Side-chain preferences of a nanobody designed against Darcynin

The target is the bacterial protein Darcynin: MSEPAPSQNITVFMLIKTTPAWLALPPKARFAFFDAHVRPLLAARPQVRLRYFDAEFYTARCTDVMMWETSDQSAYRAIVEELRETLFWDHYFQIVEIVPAVEDAYADHYDQDRIA

The starting binder is a nanobody, numbered sequentially along its chain: QVQLVESGGGLVQPGGSLRLSCAASGITLENSVVGWYRQAPGKQRELVARSITETRIKYADSVKGRFTISRDNDKSTVYLQMNSLKPEDTAVYYCNIKGLPIDTGEWTDSWGQGTQVTVSS

All structures and binding effects described here are computed, not measured.

The first variant carries W107H in CDR3, where the tryptophan lies against target residues F33, A36, H37 and L87 and hydrogen-bonds to H37. Our model suggests that the mutation hinders recognition of the target. Histidine keeps the A36 and H37 contacts, and binder N31 gains a hydrogen bond to target H91, but F33 and L87 are released. The smaller, more polar ring probably covers this hydrophobic surface poorly. The starting design remains the template, the best design so far and the basis of the next variant.

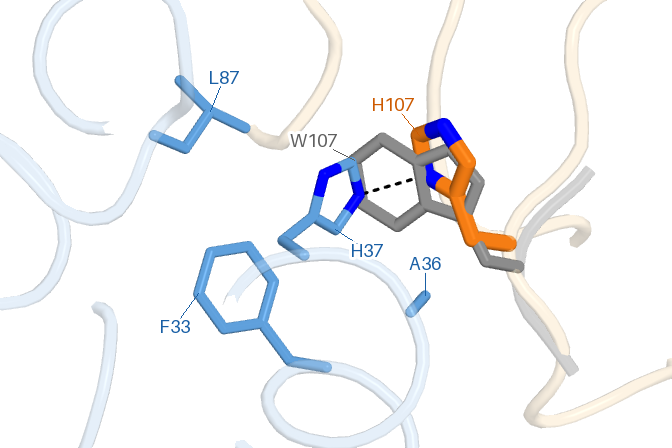
W107H beside target F33, A36, H37 and L87, with the old side chain gray, the new one orange and target residues blue. Dashes in these pictures mark polar contacts in a single prediction; only those that persist from model to model count as bonds in the text.

In T28S+G105L, the CDR1 threonine has no lasting contact, while the CDR3 glycine only grazes target K28 and A32. As a result of the pair, predicted affinity increases, and this variant becomes the template. S28 remains unengaged, L105 rests on target P26, and binder N31 stops packing against target Y92. The added nonpolar contact is a plausible cause, although neither mutation is tested alone.

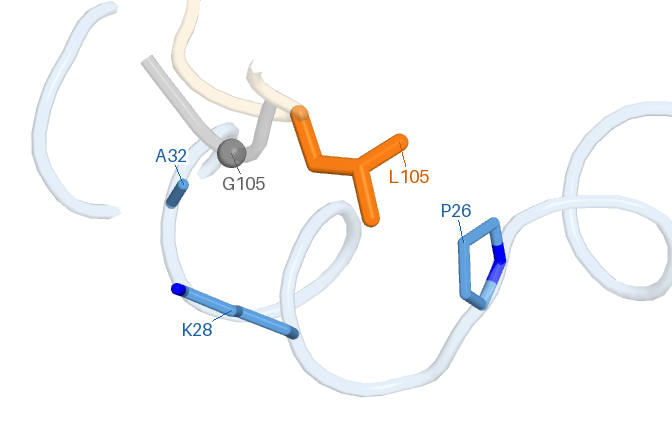
G105L with target P26, K28 and A32.

V33E replaces a CDR1 valine that sits against target L87. Judged against the template, it confers diminished binding in the model. The glutamate still touches L87 and hydrogen-bonds to its backbone, and binder W107 also picks up contact with that leucine. Burying a charge beside a hydrophobic residue probably costs more than these contacts return.

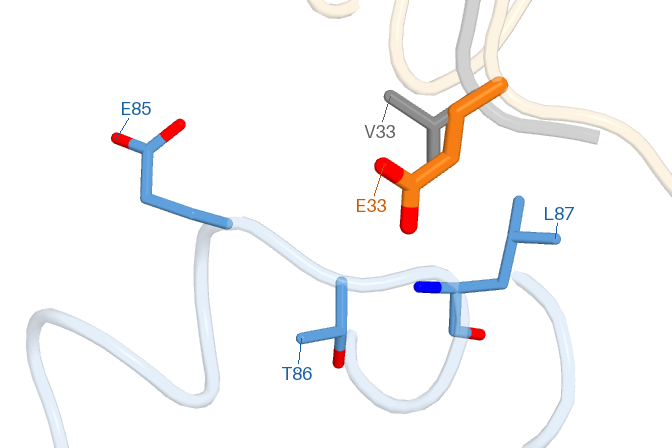
V33E with target E85, T86 and L87.

R56Y removes a CDR2 arginine that hydrogen-bonds to the backbone of target R84. The expected effect is that binding gets weaker. Tyrosine scarcely reaches R84, which suggests that its rigid ring cannot stand in for a long, flexible hydrogen-bond donor.

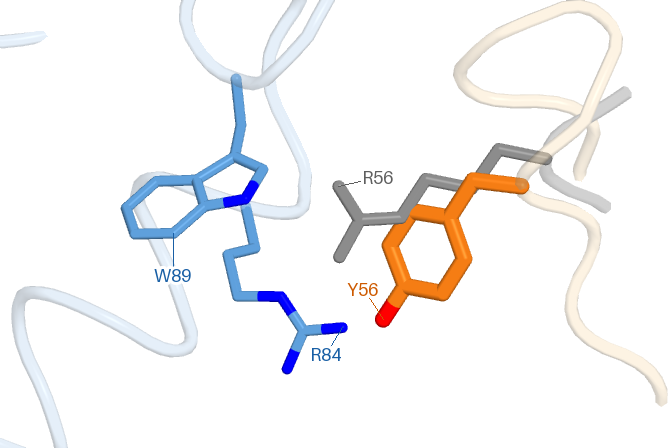
R56Y with target R84 and W89.

K98N alters a CDR3 lysine with no stable partner on the target. With this mutation, the computed affinity rises, and it joins the template. The asparagine hydrogen-bonds to target H37, and binder W107 gains packing against target L87. A short, neutral amide appears better placed to meet the histidine than a long, charged side chain.

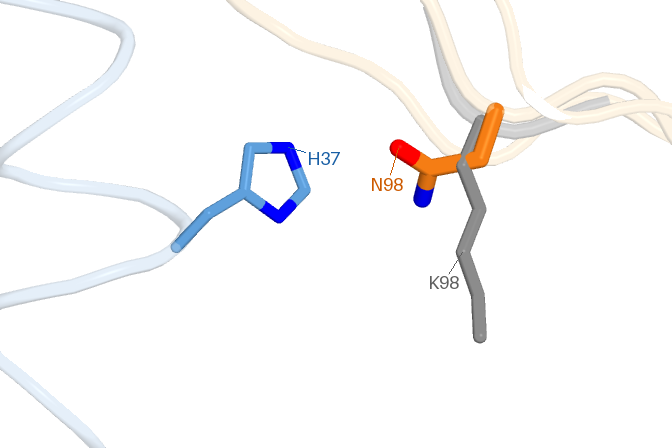
K98N with target H37.

W107F changes a tryptophan that now contacts target A32, F33, A36, H37, L87 and Y92 and hydrogen-bonds to the backbone of A29. The predicted outcome is essentially no change in affinity, and the template keeps tryptophan. Phenylalanine touches only A32, F33 and H37, so a hydrophobic ring on this part of the target helix may supply most of what the position needs.

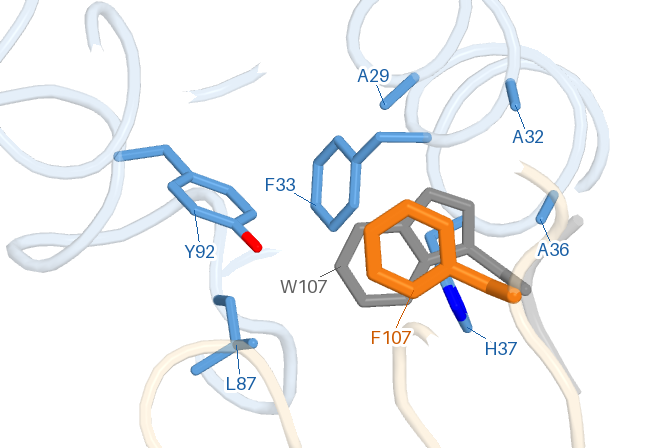
W107F with target A29, A32, F33, A36, H37, L87 and Y92.

R50Y replaces a CDR2 arginine that forms a salt bridge with target E85. Our model suggests that it impairs recognition. Tyrosine hydrogen-bonds to E85, and binder W107 loses its bond to the target A29 backbone. A neutral donor seems a poor substitute for a positive charge opposite the glutamate.

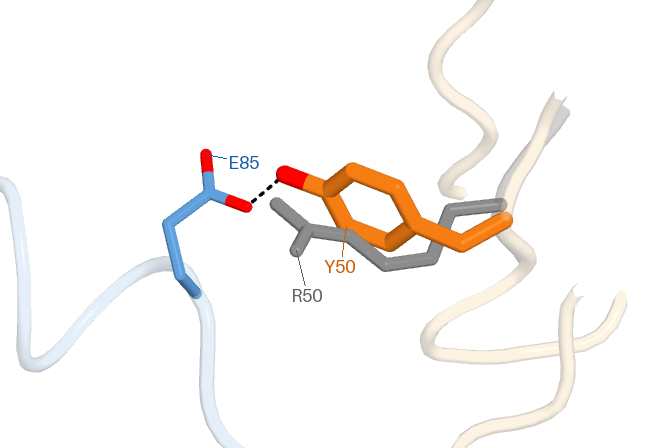
R50Y with target E85.

E30S falls in CDR1, where the glutamate makes a backbone hydrogen bond to target H91. After the mutation, predicted affinity roughly holds, and the template is unchanged. Serine makes the same bond, as is reasonable for a contact that does not use the side chain.

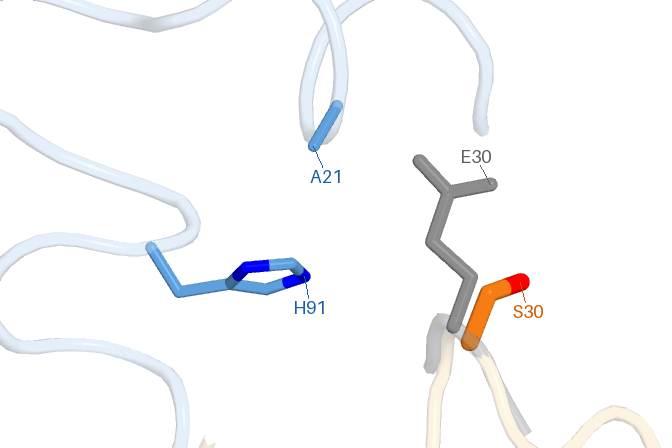
E30S with target A21 and H91.

N31Y changes the neighbouring asparagine, which hydrogen-bonds to target Y92. Relative to the template, it confers greatly diminished binding in the model. The binder can no longer be placed reliably on the target, so no new contacts can be described. One possibility is that the bulky ring does not fit where the small amide sat.

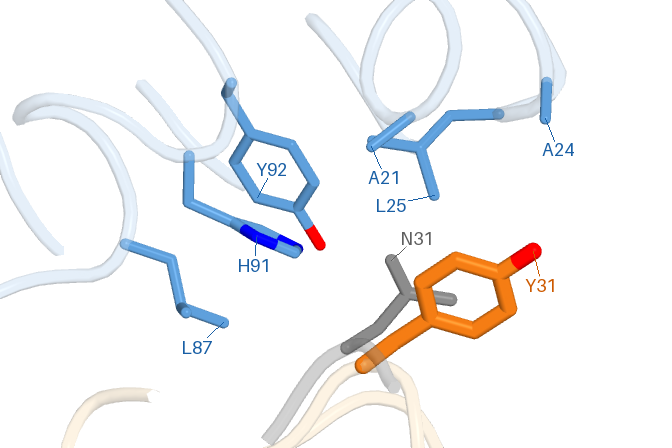
N31Y with target A21, A24, L25, L87, H91 and Y92.

R50Q puts glutamine in place of the arginine paired with target E85. The expected effect is that binding gets much weaker. No dependable arrangement of the complex emerges. Glutamine is shorter and uncharged, and together with R50Y this result points to the salt bridge as an anchor of the interface.

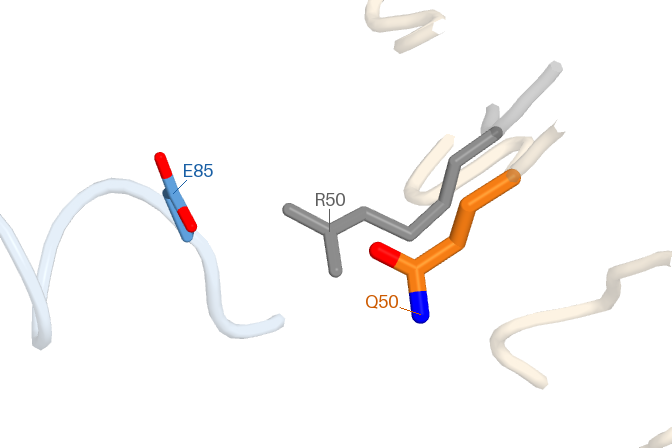
R50Q with target E85.

W107E substitutes an acid for the ring that covers the target surface around F33, A36 and L87. With it, the computed affinity falls. The glutamate hydrogen-bonds to target H37 but retains none of the packing, and binder N31 shifts its hydrogen bond from target Y92 to H91. As with histidine, a polar link to H37 apparently cannot replace hydrophobic coverage.

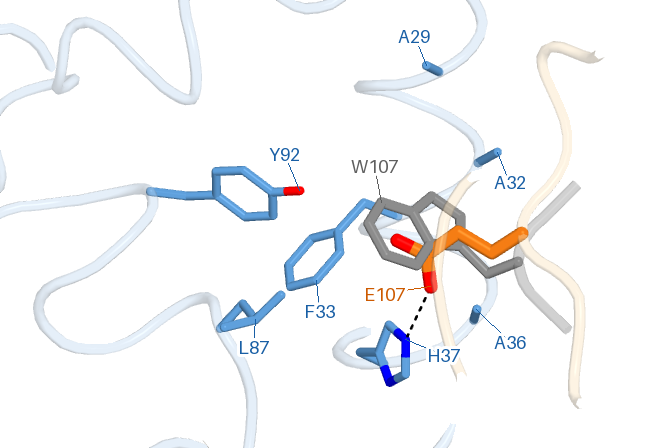
W107E with target A29, A32, F33, A36, H37, L87 and Y92.

I52K replaces a CDR2 isoleucine that leans on target E85. The predicted outcome is a loss of affinity. Lysine lies along target E85, T86 and L87 and hydrogen-bonds to the backbones of R84 and W89. Meanwhile, binder R56 trades its bond to target R84 for a salt bridge with D90, and binder W107 loses its bond to target A29. The richer contacts do not readily explain the loss, though lysine may displace R56 or pay for partial burial of its charge.

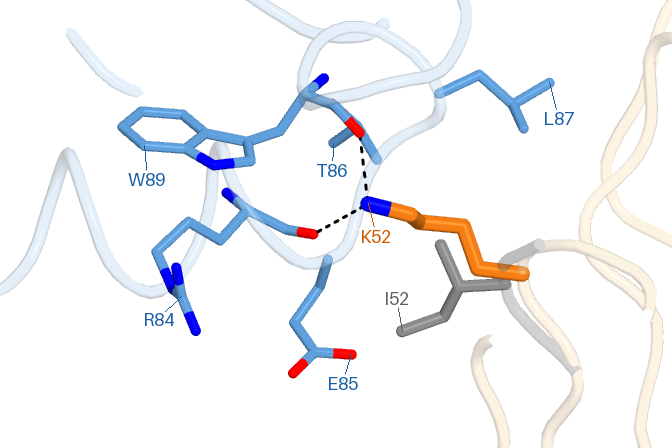
I52K with target R84, E85, T86, L87 and W89.

E30Q neutralizes the glutamate whose backbone bonds to target H91. Our model suggests that it has no appreciable effect on recognition, and it is not carried forward. The bond persists, as with serine, again implying that this side chain matters little.

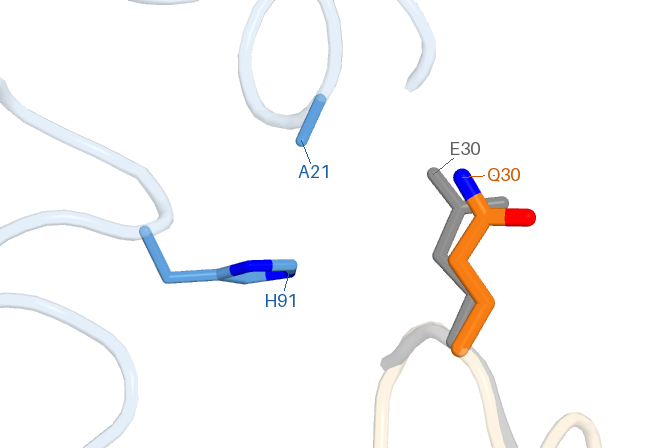
E30Q with target A21 and H91.

I52L+W107Y alters both the isoleucine on target E85 and the tryptophan on the surface around target F33. As a result, predicted affinity decreases. Leucine touches target E85 and T86, while tyrosine keeps target A32, F33, A36 and H37 but loses L87, Y92 and the bond to A29. Phenylalanine gave up those contacts without penalty, so the tyrosine hydroxyl or the different branching of leucine may be responsible, but their effects cannot be separated.

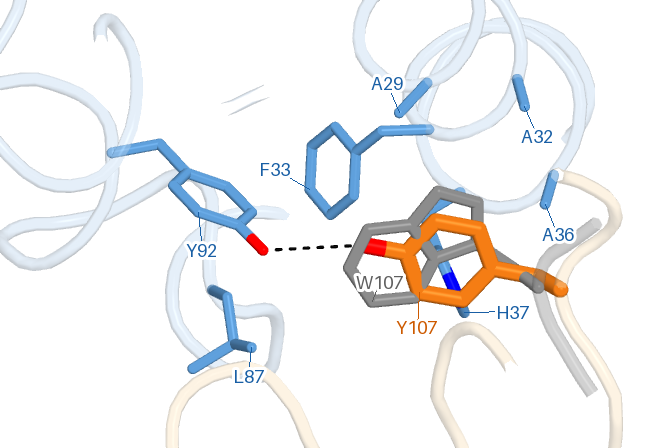
W107Y with target A29, A32, F33, A36, H37, L87 and Y92.

S32T adds a methyl group to a CDR1 serine that just brushes target L87. Compared with the template, it confers poorer modelled binding. Threonine makes equally marginal contact, but binder E30 loses its backbone bond to target H91, and binder N31 switches from target Y92 to H91. The branched side chain may nudge the loop out of position.

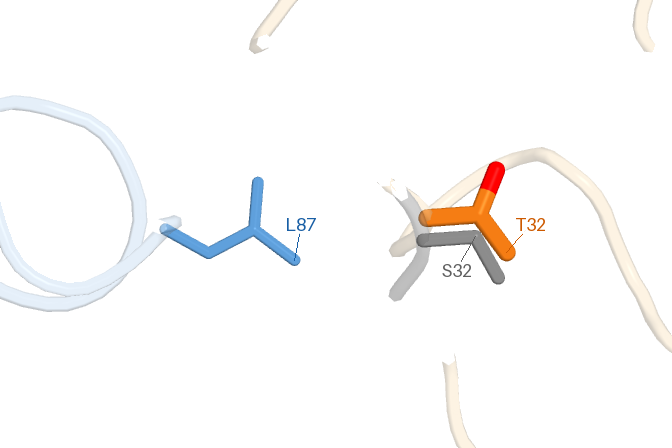
S32T with target L87.

P101D replaces a CDR3 proline that has no persistent contact with the target. The expected effect is that binding gets stronger, and the variant becomes the template. Aspartate has no steady partner either, but binder T104 gains a backbone hydrogen bond to target K28, while binder E30 and W107 let go of target H91 and L87, respectively. The benefit is probably indirect, with the loop settling differently once the proline is gone.

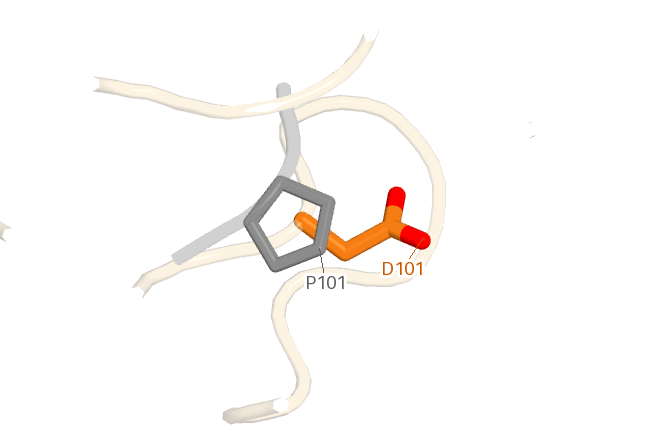
P101D, with no target residue near enough to be drawn.

L100T+T104S changes two CDR3 residues, a leucine resting on target A29 and the threonine whose backbone bonds to target K28. With both mutations, the computed affinity falls sharply. S104 preserves the bond, but T100 disengages. Binder W107 also loses its contacts with target A29, A32 and Y92, though it gains a hydrogen bond to H37. Loss of the leucine's packing is a plausible cause, but no variant isolates it.

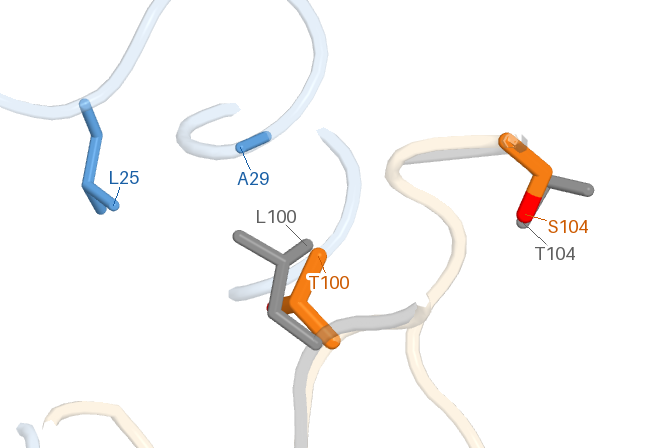
L100T+T104S with target L25 and A29.

The best design overall is T28S+K98N+P101D+G105L, which has a confidently modelled interface and is predicted to bind far better than the starting design. Its sequence is: QVQLVESGGGLVQPGGSLRLSCAASGISLENSVVGWYRQAPGKQRELVARSITETRIKYADSVKGRFTISRDNDKSTVYLQMNSLKPEDTAVYYCNINGLDIDTLEWTDSWGQGTQVTVSS

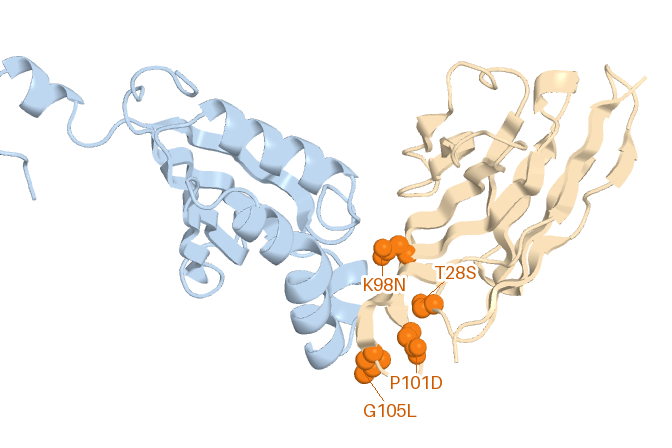
The final complex, with the target pale blue, the binder pale orange and the side chains that differ from the start as orange spheres.

The predictions favor a binder that meets target E85 with positive charge. In CDR2, R50 and K58 form salt bridges to it, and I52 packs against it. Binder R56 serves as a long hydrogen-bond donor to the target backbone at R84, T86 and W89. In CDR1, the preference is for small side chains: asparagine at 31 to bond with target Y92, serine at 32, and nonpolar valine at 33 against target L87. Position 30 tolerates serine or glutamine.

In CDR3, the predictions favor a hydrophobic aromatic at 107, either tryptophan or phenylalanine, over target A32, F33 and H37. They also favor asparagine at 98 to bond with H37, and aspartate over proline at 101. Leucines at 100 and 105 appear to suit target A29 and P26, although that evidence comes from paired mutations. The changes to avoid are neutral replacements for binder R50 or R56, added bulk at 31 or 32, charge at 33 or 52, and polar side chains at 107, even when they offer a new hydrogen bond.